# Mutating an antibody Fv against a bacterial HMA domain-containing protein

Target sequence: MRKLLLIINLLLIFGCNGNIEKTKIEIPSAQCGMCAITIEGALNKIDGVKKVLVDMDALKVTVAYDGEKTDVKSFELAISNAGYQANETLSNAEVYKTLPGCCKLPEDR

Starting antibody, heavy-chain and light-chain variable domains: VH: EVQLVESGGGLVQPGGSLRLSCAASGFTFSRSIMTWVRQAPGKGLEWVSVIIDPDPTNYADSVKGRFTISRHNSKNTLFLQMNSLRAEDTAVYYCARAQSSFAMDVWGQGTTVTVSS VL: DIQMTQSPSSLSASVGDRVTITCRASQSIGDYLNWYQQKPGKAPKLLIFAADVLHTGAPSRFSGSGSGTDFTLTISSLQPEDFATYYCQQFSPGGPTTFGQGTKLEIK

Predicted starting complex, target first:
């Protein structure tokens, strides 16, 4: 009985911490600091996203998230709909056209 | 490797002007958010300005209208034009690179500005 | 502007001690808070960003916690190289940022 109660208490402690996952998403079309702010903003709107870090040197974004609320495909879609490529997901072409010149690929400026 | 080097500090009279420069190397400067932070003698850190190329820029209220942040991406150089200087502008001025969370992960060693008659 | 108040302004501690420094924002800032360490005559170094994420290369004895208005920096076992001044920093995306006044950690 006491050993079972201790096991139950340990399980409750683990349950309180949640299930936080991390992923890195490539953002190869990002060109400037404004791109980083826009991508961070789009990801922070997603329920279950906990932390976002955009690395403009590596052209990657790290997302810490609750895997029970959201997933990597949701991040890729949000980045795409902000006008940027995310992994193999191409940017939404209509949104890309509306980006500032500094946020477009050099050949499109 | 990743390095920021400030220059242009010095002694100036109240009402005078100075232009600070920050030379960057070891990272893609044109993609970076850049900031200026100052520290008066014996005091804490005070944010001065940020540039999120191409825009927006922003300034602390204490310097707005007097200071101008700018950058020359092809020369990997950040600038702070300081006009109408006051005694309270006396500080060590740091340039810093910021991540999207405005966490300043790279700092220069600072350049000293002294505003005194 | 958001005001950041650190507590205590200074403290003395011994090597091996567990140290806690707090930072309070004048209004809710979510988890938009960073922590820095500065040694005399040196530029600040980033320790923790987004309230609780340890910066690459920062020692694992440093941890951050909090959200909203109350934030804590903890050093689990103080080392000789940890005697420094610590600053919190709030940020708003695209907006102004503010540092706390600092907490000086001295050897006892």

The site on the target combined a helical face carrying Gly33, Met34, Ile37 and Glu40 with a strand running from Lys51 to Asp55 and the loop beyond it. All structures and binding effects described here were computed, and none was measured.

Numbering runs sequentially along each chain. Mutated residues are the antibody's, and their contact partners are the target's. Each mutant was built on and compared with the template, the best design up to that point, which changed only where stated.

## Heavy-chain Arg97Ile

The first mutant had isoleucine in place of Arg97, a CDR-H3 residue that formed a salt bridge with target Asp57. In the prediction, it looked like a far worse binder than the template. No reliable pose emerged, plausibly because a hydrocarbon side chain could not replace the charge pair.

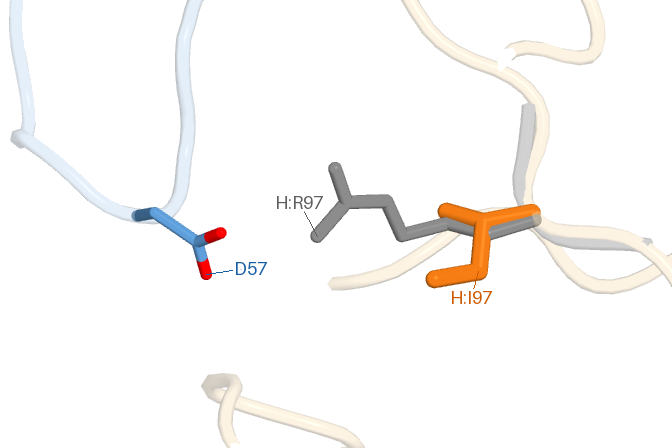
Heavy-chain Arg97Ile near target Asp57, with the mutant overlaid on the template's pose, the old side chain gray, the new one orange and target residues blue. The close-ups each come from a single predicted structure, whose polar contacts are dashed; the text follows the consensus of the predictions, so the two can differ.

## Heavy-chain Ile52Leu and Asp53Ser

In CDR-H2, leucine went in place of Ile52, which lay against target Gly33 and Ile37, and serine in place of Asp53, which grazed Cys32, Gly33, Met34 and Cys102. Predicted binding went down. The complex could not be modelled with confidence, and neither mutation could be blamed alone.

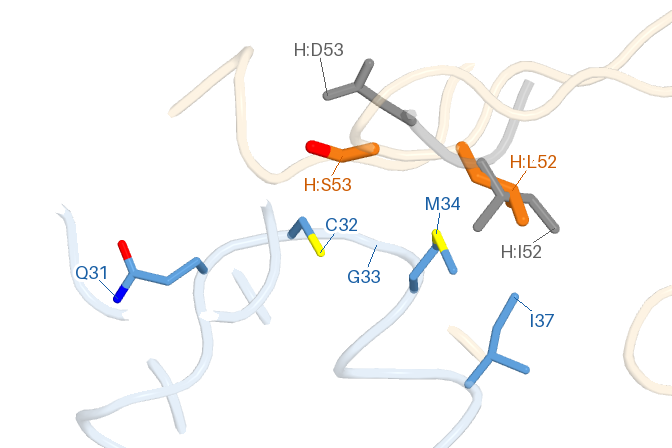
Heavy-chain Ile52Leu and Asp53Ser near target Cys32, Gly33, Met34 and Ile37.

## Heavy-chain Arg31Tyr and Ile52Tyr

Tyrosines went in place of Ile52, on the target helix, and Arg31 in CDR-H1. The arginine rested against target Gln31, Met56 and Leu59 and hydrogen-bonded to the backbone of Met56 and Asp57. All told, this mutant was predicted to bind far more weakly. Its pose was uncertain. Losing the arginine's hydrogen bonds may have mattered, but that mutation was not isolated.

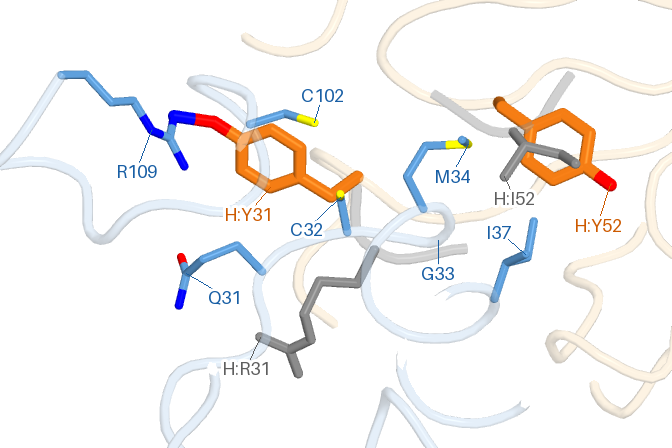
Heavy-chain Arg31Tyr and Ile52Tyr near target Gln31, Gly33, Met34 and Ile37.

## Heavy-chain Ser101Tyr

This mutant had tyrosine in place of Ser101, a CDR-H3 residue that only brushed target Glu40. Computed binding moved sharply upward, and the mutant became the template.

The tyrosine hydrogen-bonded to the backbone of target Val52, and light-chain Tyr32 gained a hydrogen bond to Glu40. Heavy-chain Ser100 shifted its packing from Val54 to Leu53, which heavy-chain Gln99 released. The long, rigid side chain probably spanned a gap that serine had left open.

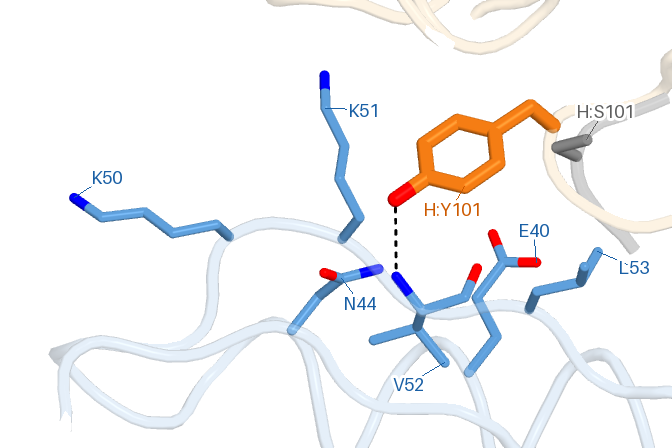
Heavy-chain Ser101Tyr near target Glu40, Asn44 and Val52.

## Heavy-chain Ser100Pro

Proline went in place of Ser100, which touched target Leu53 and hydrogen-bonded to the backbone of Val54. The Fv bearing it was expected to stick far worse than the template. No trustworthy pose was found. Proline restricts the backbone and donates no hydrogen bond, so it may have distorted CDR-H3 beside the strand.

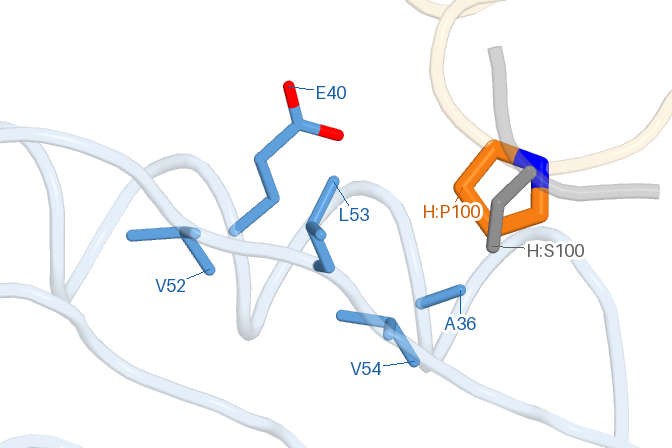
Heavy-chain Ser100Pro near target Leu53 and Val54.

## Heavy-chain Tyr101Asn

Asparagine went in place of Tyr101, the partner of the target's Val52 backbone. This mutant looked like a worse binder in the model. Asparagine made only glancing contact with Glu40 and Leu53, and heavy-chain Ser100 lost its hydrogen bond to Val54. Polarity without tyrosine's size was apparently not enough.

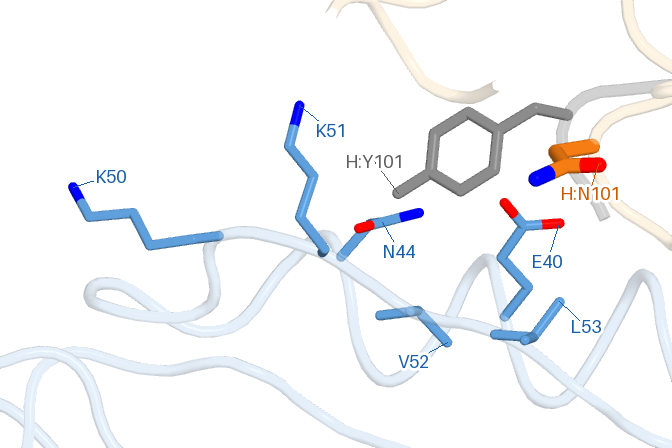
Heavy-chain Tyr101Asn near target Glu40, Val52 and Leu53.

## Heavy-chain Ile52Leu and Ser100Leu

Leucines went in place of Ile52, now against target Gly33, Met34 and Ile37, and Ser100, against Leu53 and Val54. Predicted binding fell steeply. There was no dependable pose to explain it. Both mutants with leucine at position 52 had now scored below their templates, though each carried a second mutation.

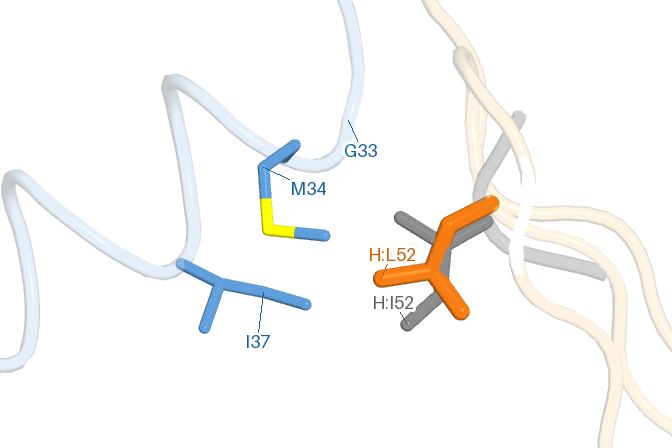
Heavy-chain Ile52Leu near target Gly33, Met34 and Ile37, with the mutant overlaid on the template's pose.

## Heavy-chain Gln99Arg and Ser100Tyr

Arginine went in place of Gln99, which scarcely reached target Leu53, and tyrosine in place of Ser100, which touched Leu53 and bonded to the Val54 backbone. Taken together, the mutations were predicted to make binding far stronger, and both entered the template.

Arg99 formed salt bridges with target Asp55 and Asp57, while Tyr100 lay over Leu53 and Val54 without serine's hydrogen bond. A positive charge beside two carboxylates and a ring on nonpolar residues both made chemical sense, but their shares could not be separated.

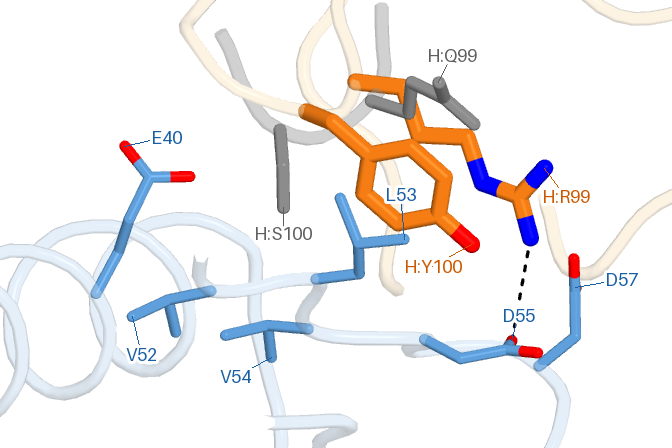
Heavy-chain Gln99Arg and Ser100Tyr near target Leu53, Val54, Asp55 and Asp57.

## Heavy-chain Ile52Tyr and Pro56Asn

Tyrosine went in place of Ile52, which contacted target Gly33, Met34 and Ile37, and asparagine in place of Pro56, which touched Met34. The direction of computed binding was upward, and this mutant became the template.

Both positions kept their partners, and Tyr52 added a backbone-to-backbone hydrogen bond with Gly33. Heavy-chain Asp53 settled against Cys32, and light-chain Phe91 against Ile37. The pair may have seated CDR-H2 more closely on the helix. Tyr52 was thus tolerated here, which cast suspicion on Arg31Tyr in the earlier double mutant.

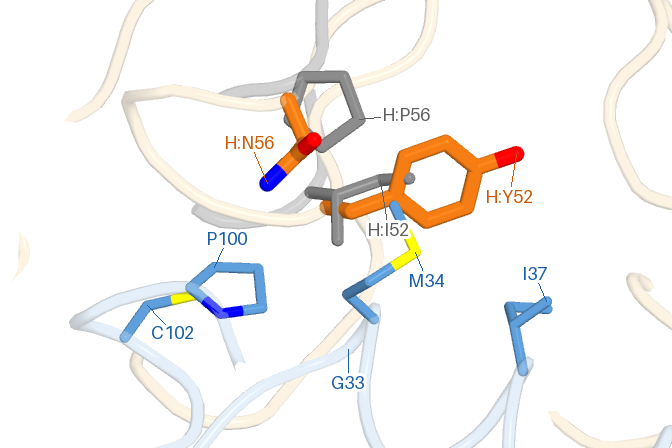
Heavy-chain Ile52Tyr and Pro56Asn near target Gly33, Met34 and Ile37.

## Heavy-chain Asn56Thr and Tyr100Arg

Threonine went in place of Asn56, which touched target Met34, and arginine in place of Tyr100, which covered Leu53 and Val54. This Fv was predicted to hold the target less well than the template.

Thr56 made no lasting contact. Arg100 touched Val54 and bonded to its backbone but left Leu53. Heavy-chain Thr28 lost its hydrogen bonds to Asp57, and heavy-chain Arg31 its bond to Met56. Either mutation could have loosened the fit.

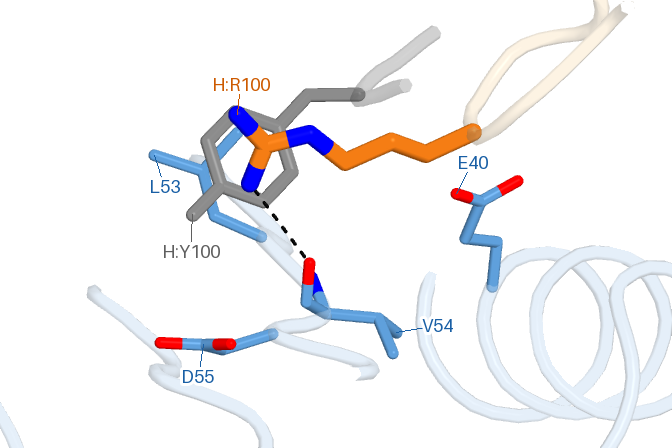
Heavy-chain Tyr100Arg near target Leu53, Val54 and Asp55.

## Heavy-chain Tyr101Gly

Glycine went in place of Tyr101. By now the tyrosine leaned on target Glu40, bonded to it through its own backbone, and hydrogen-bonded to Asn44 and the Val52 backbone. The modelled mutant looked like a much worse binder.

Glycine hardly met Glu40. Hydrogen bonding from light-chain Tyr32 to Glu40 and the salt bridge from heavy-chain Arg99 to Asp57 were also lost, suggesting that the ring had helped position its neighbours.

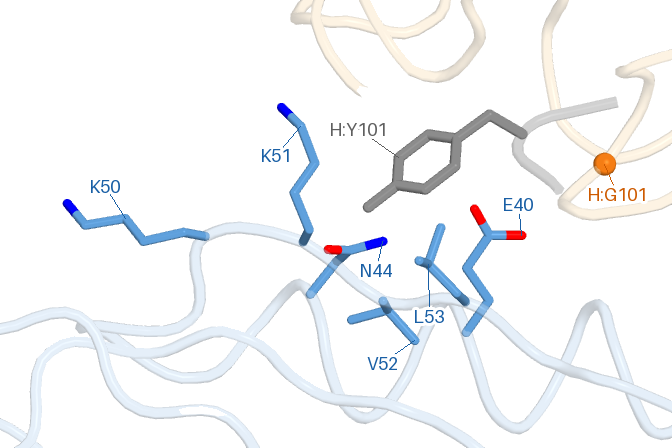
Heavy-chain Tyr101Gly near target Glu40, Asn44 and Val52.

## Light-chain Ala50Asp

In CDR-L2, aspartate went in place of Ala50, which touched target Lys51 and hydrogen-bonded to it through the backbone. Predicted binding dropped a long way.

Aspartate kept both contacts but formed no salt bridge, while heavy-chain Arg99 lost Asp57 and light-chain Tyr32 stopped packing against Glu40. The local contacts did not explain so large a drop. Light-chain Asp31 and Asp52 already paired with Lys51, so another carboxylate may have brought mainly repulsion and a desolvation cost.

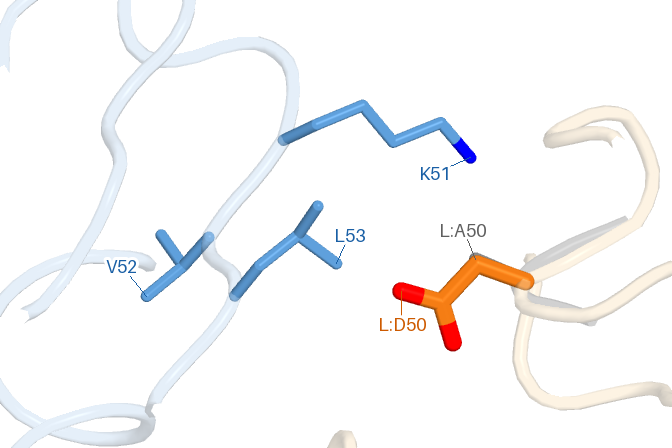
Light-chain Ala50Asp near target Lys51, Val52 and Leu53.

## Light-chain Tyr32Lys and Val53Ile

Lysine went in place of Tyr32, a CDR-L1 residue that lay against target Glu40 and hydrogen-bonded to Glu40 and Asn44. Isoleucine went in place of Val53, which touched Lys51. Overall, the mutant was computed to bind more weakly.

Ile53 kept its contact, but Lys32 found no stable partner despite the nearby glutamate, and heavy-chain Tyr101 lost its bond to Asn44. Removing Tyr32 was the likelier cause, though it was not tested alone.

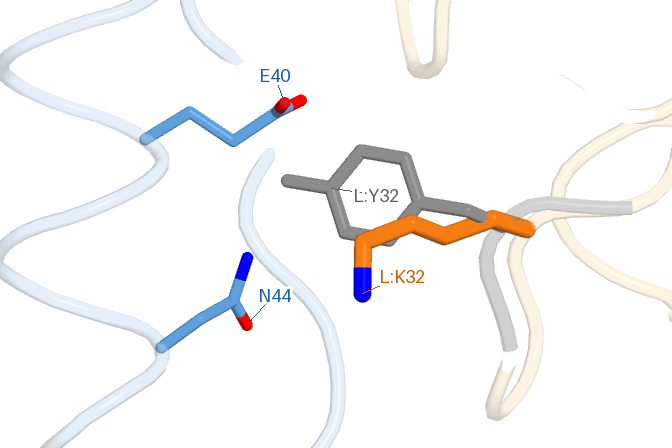
Light-chain Tyr32Lys near target Glu40 and Asn44.

## Heavy-chain Tyr101Lys

Lysine went in place of Tyr101, which linked target Glu40, Asn44 and Val52. Expected binding moved strongly downward.

Lysine formed a salt bridge with Glu40, touched Leu53 and kept the bond to the Val52 backbone. However, the Asn44 bond disappeared, heavy-chain Ile33 left Ile37, and heavy-chain Tyr52 lost its bond to Gly33. Reach and charge apparently could not stand in for a rigid ring with a hydroxyl.

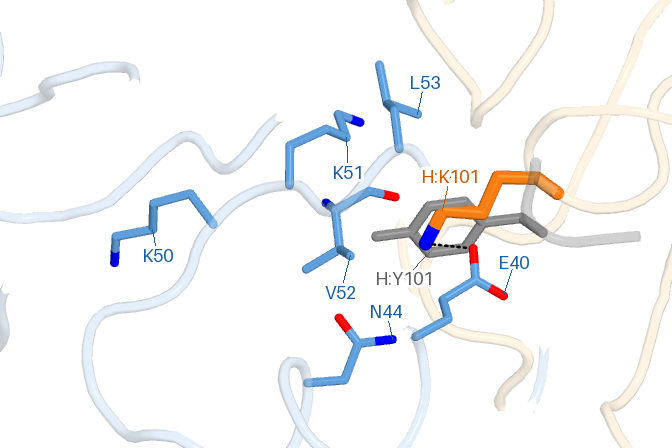
Heavy-chain Tyr101Lys near target Glu40, Asn44, Val52 and Leu53.

## Heavy-chain Asn56Gly and light-chain Phe49Ile

Glycine went in place of heavy-chain Asn56, which touched target Met34, and isoleucine in place of light-chain Phe49, a framework residue against Leu53. The resulting Fv was predicted to stick much worse than the template.

Neither smaller residue held a contact. Heavy-chain Tyr100 also lost Val54, and heavy-chain Arg99 lost Asp57. Uncovering two nonpolar target residues probably contributed, in unknown proportions.

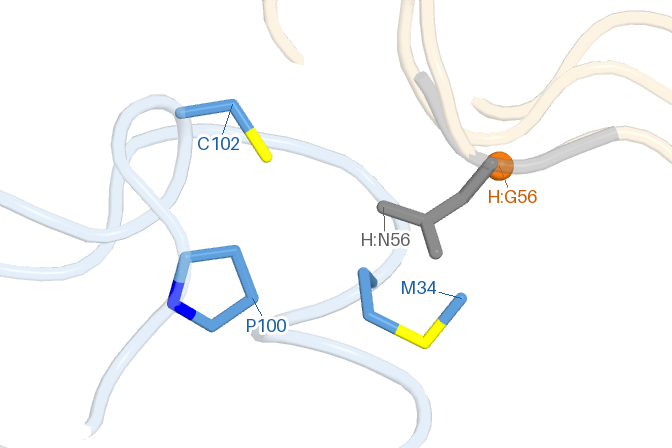
Heavy-chain Asn56Gly near target Met34, Pro100 and Cys102.

## Heavy-chain Asp53Asn and Tyr100Trp

This mutant had asparagine in place of Asp53, which touched target Cys32 and Cys102, and tryptophan in place of Tyr100, on Leu53 and Val54. It appeared in the prediction to be a poorer binder.

Trp100 kept both partners and added a hydrogen bond to the Val54 backbone, but Asn53 retained only Cys102. Heavy-chain Tyr52 came away from Gly33, and heavy-chain Arg99 from Asp57. These losses seemed to outweigh the new bond, whichever mutation caused them.

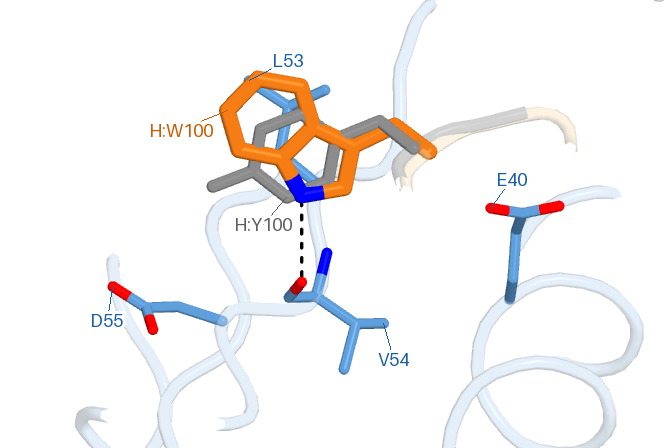
Heavy-chain Tyr100Trp near target Leu53, Val54 and Asp55.

## Heavy-chain Ile33Phe

In CDR-H1, phenylalanine went in place of Ile33, which sat against target Gly33 and Ile37. Computed binding went down. The ring reached the same partners, while heavy-chain Arg99 lost its salt bridge to Asp57. Extra bulk may have nudged the Fv, but the contacts gave no clear explanation.

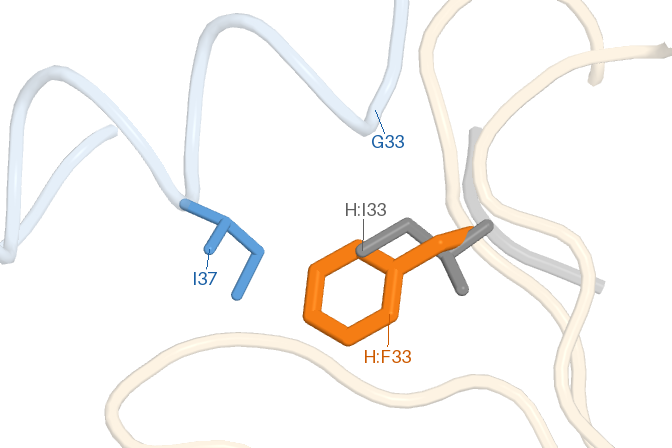
Heavy-chain Ile33Phe near target Gly33 and Ile37.

## Heavy-chain Arg31Phe and Tyr52Thr

Phenylalanine went in place of Arg31, which touched target Gln31, Met56 and Leu59 and bonded to the backbone of Met56 and Asp57. Threonine went in place of Tyr52, which covered Gly33, Met34 and Ile37. On balance, the mutant was predicted to bind far more weakly.

The pose shifted. Phe31 lay against Gln31, Cys32 and Cys102 and made a backbone hydrogen bond with Gly33, Thr52 kept only Met34, and heavy-chain Thr28 let go of Asp57. The pair seemed to have weakened two anchors at once.

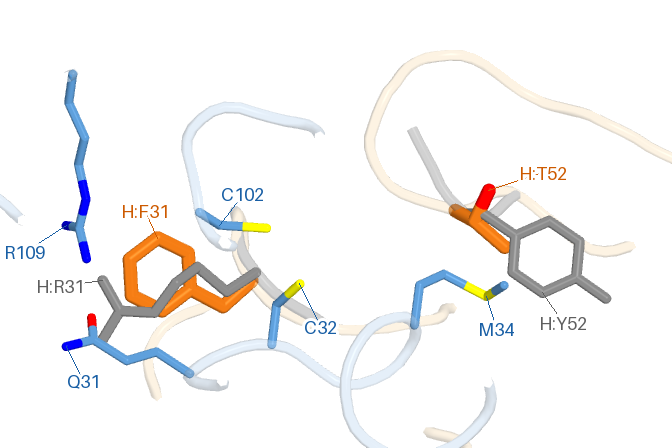
Heavy-chain Arg31Phe and Tyr52Thr near target Gln31, Cys32, Met34 and Cys102, with the template overlaid on the new pose.

## The final design

The best design carried heavy-chain Ile52Tyr, Pro56Asn, Gln99Arg, Ser100Tyr and Ser101Tyr, with the light chain unchanged. It was predicted to bind far better than the starting Fv, and its interface was modelled with confidence.

Final sequence: VH: EVQLVESGGGLVQPGGSLRLSCAASGFTFSRSIMTWVRQAPGKGLEWVSVIYDPDNTNYADSVKGRFTISRHNSKNTLFLQMNSLRAEDTAVYYCARARYYFAMDVWGQGTTVTVSS VL: DIQMTQSPSSLSASVGDRVTITCRASQSIGDYLNWYQQKPGKAPKLLIFAADVLHTGAPSRFSGSGSGTDFTLTISSLQPEDFATYYCQQFSPGGPTTFGQGTKLEIK

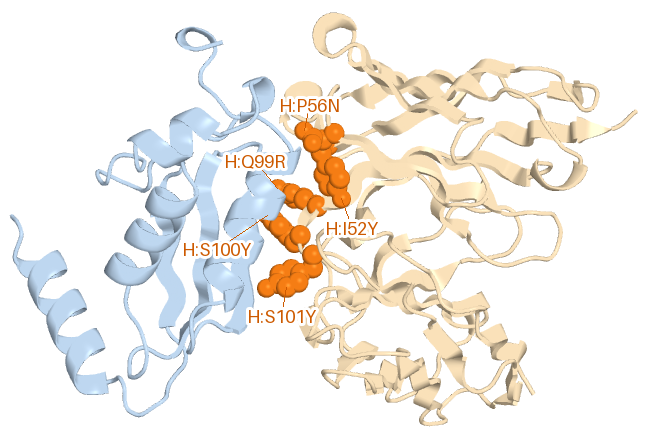
The final complex, with the target pale blue, the antibody pale orange and side chains that differ from the start as orange spheres.

## What the predictions favored against this target

The clearest preference was for tyrosine at heavy-chain 101, linking target Glu40 and Asn44 to the Val52 backbone, with light-chain Tyr32 alongside. Serine, asparagine, glycine and lysine at 101 all gave weaker predicted binding.

Around target Asp55 and Asp57, the predictions favored arginines: heavy-chain Arg99 for salt bridges and Arg31 for bonds to the loop backbone. Heavy-chain Arg97 mattered in the starting Fv, although it was not among the final contacts. Nonpolar target residues were best covered by aromatic rings, with heavy-chain Tyr100 and light-chain Phe49 on Leu53, and heavy-chain Tyr52 on the helix beside Ile33 and Asn56. Most of these preferences came from paired mutations and were correspondingly less certain.

Target Lys51 was served by light-chain Asp31 and Asp52 with a small, neutral Ala50. The predictions argued against another acid there, proline at heavy-chain 100, phenylalanine at heavy-chain 33, and trading either tyrosine near Glu40 for lysine merely to match its charge.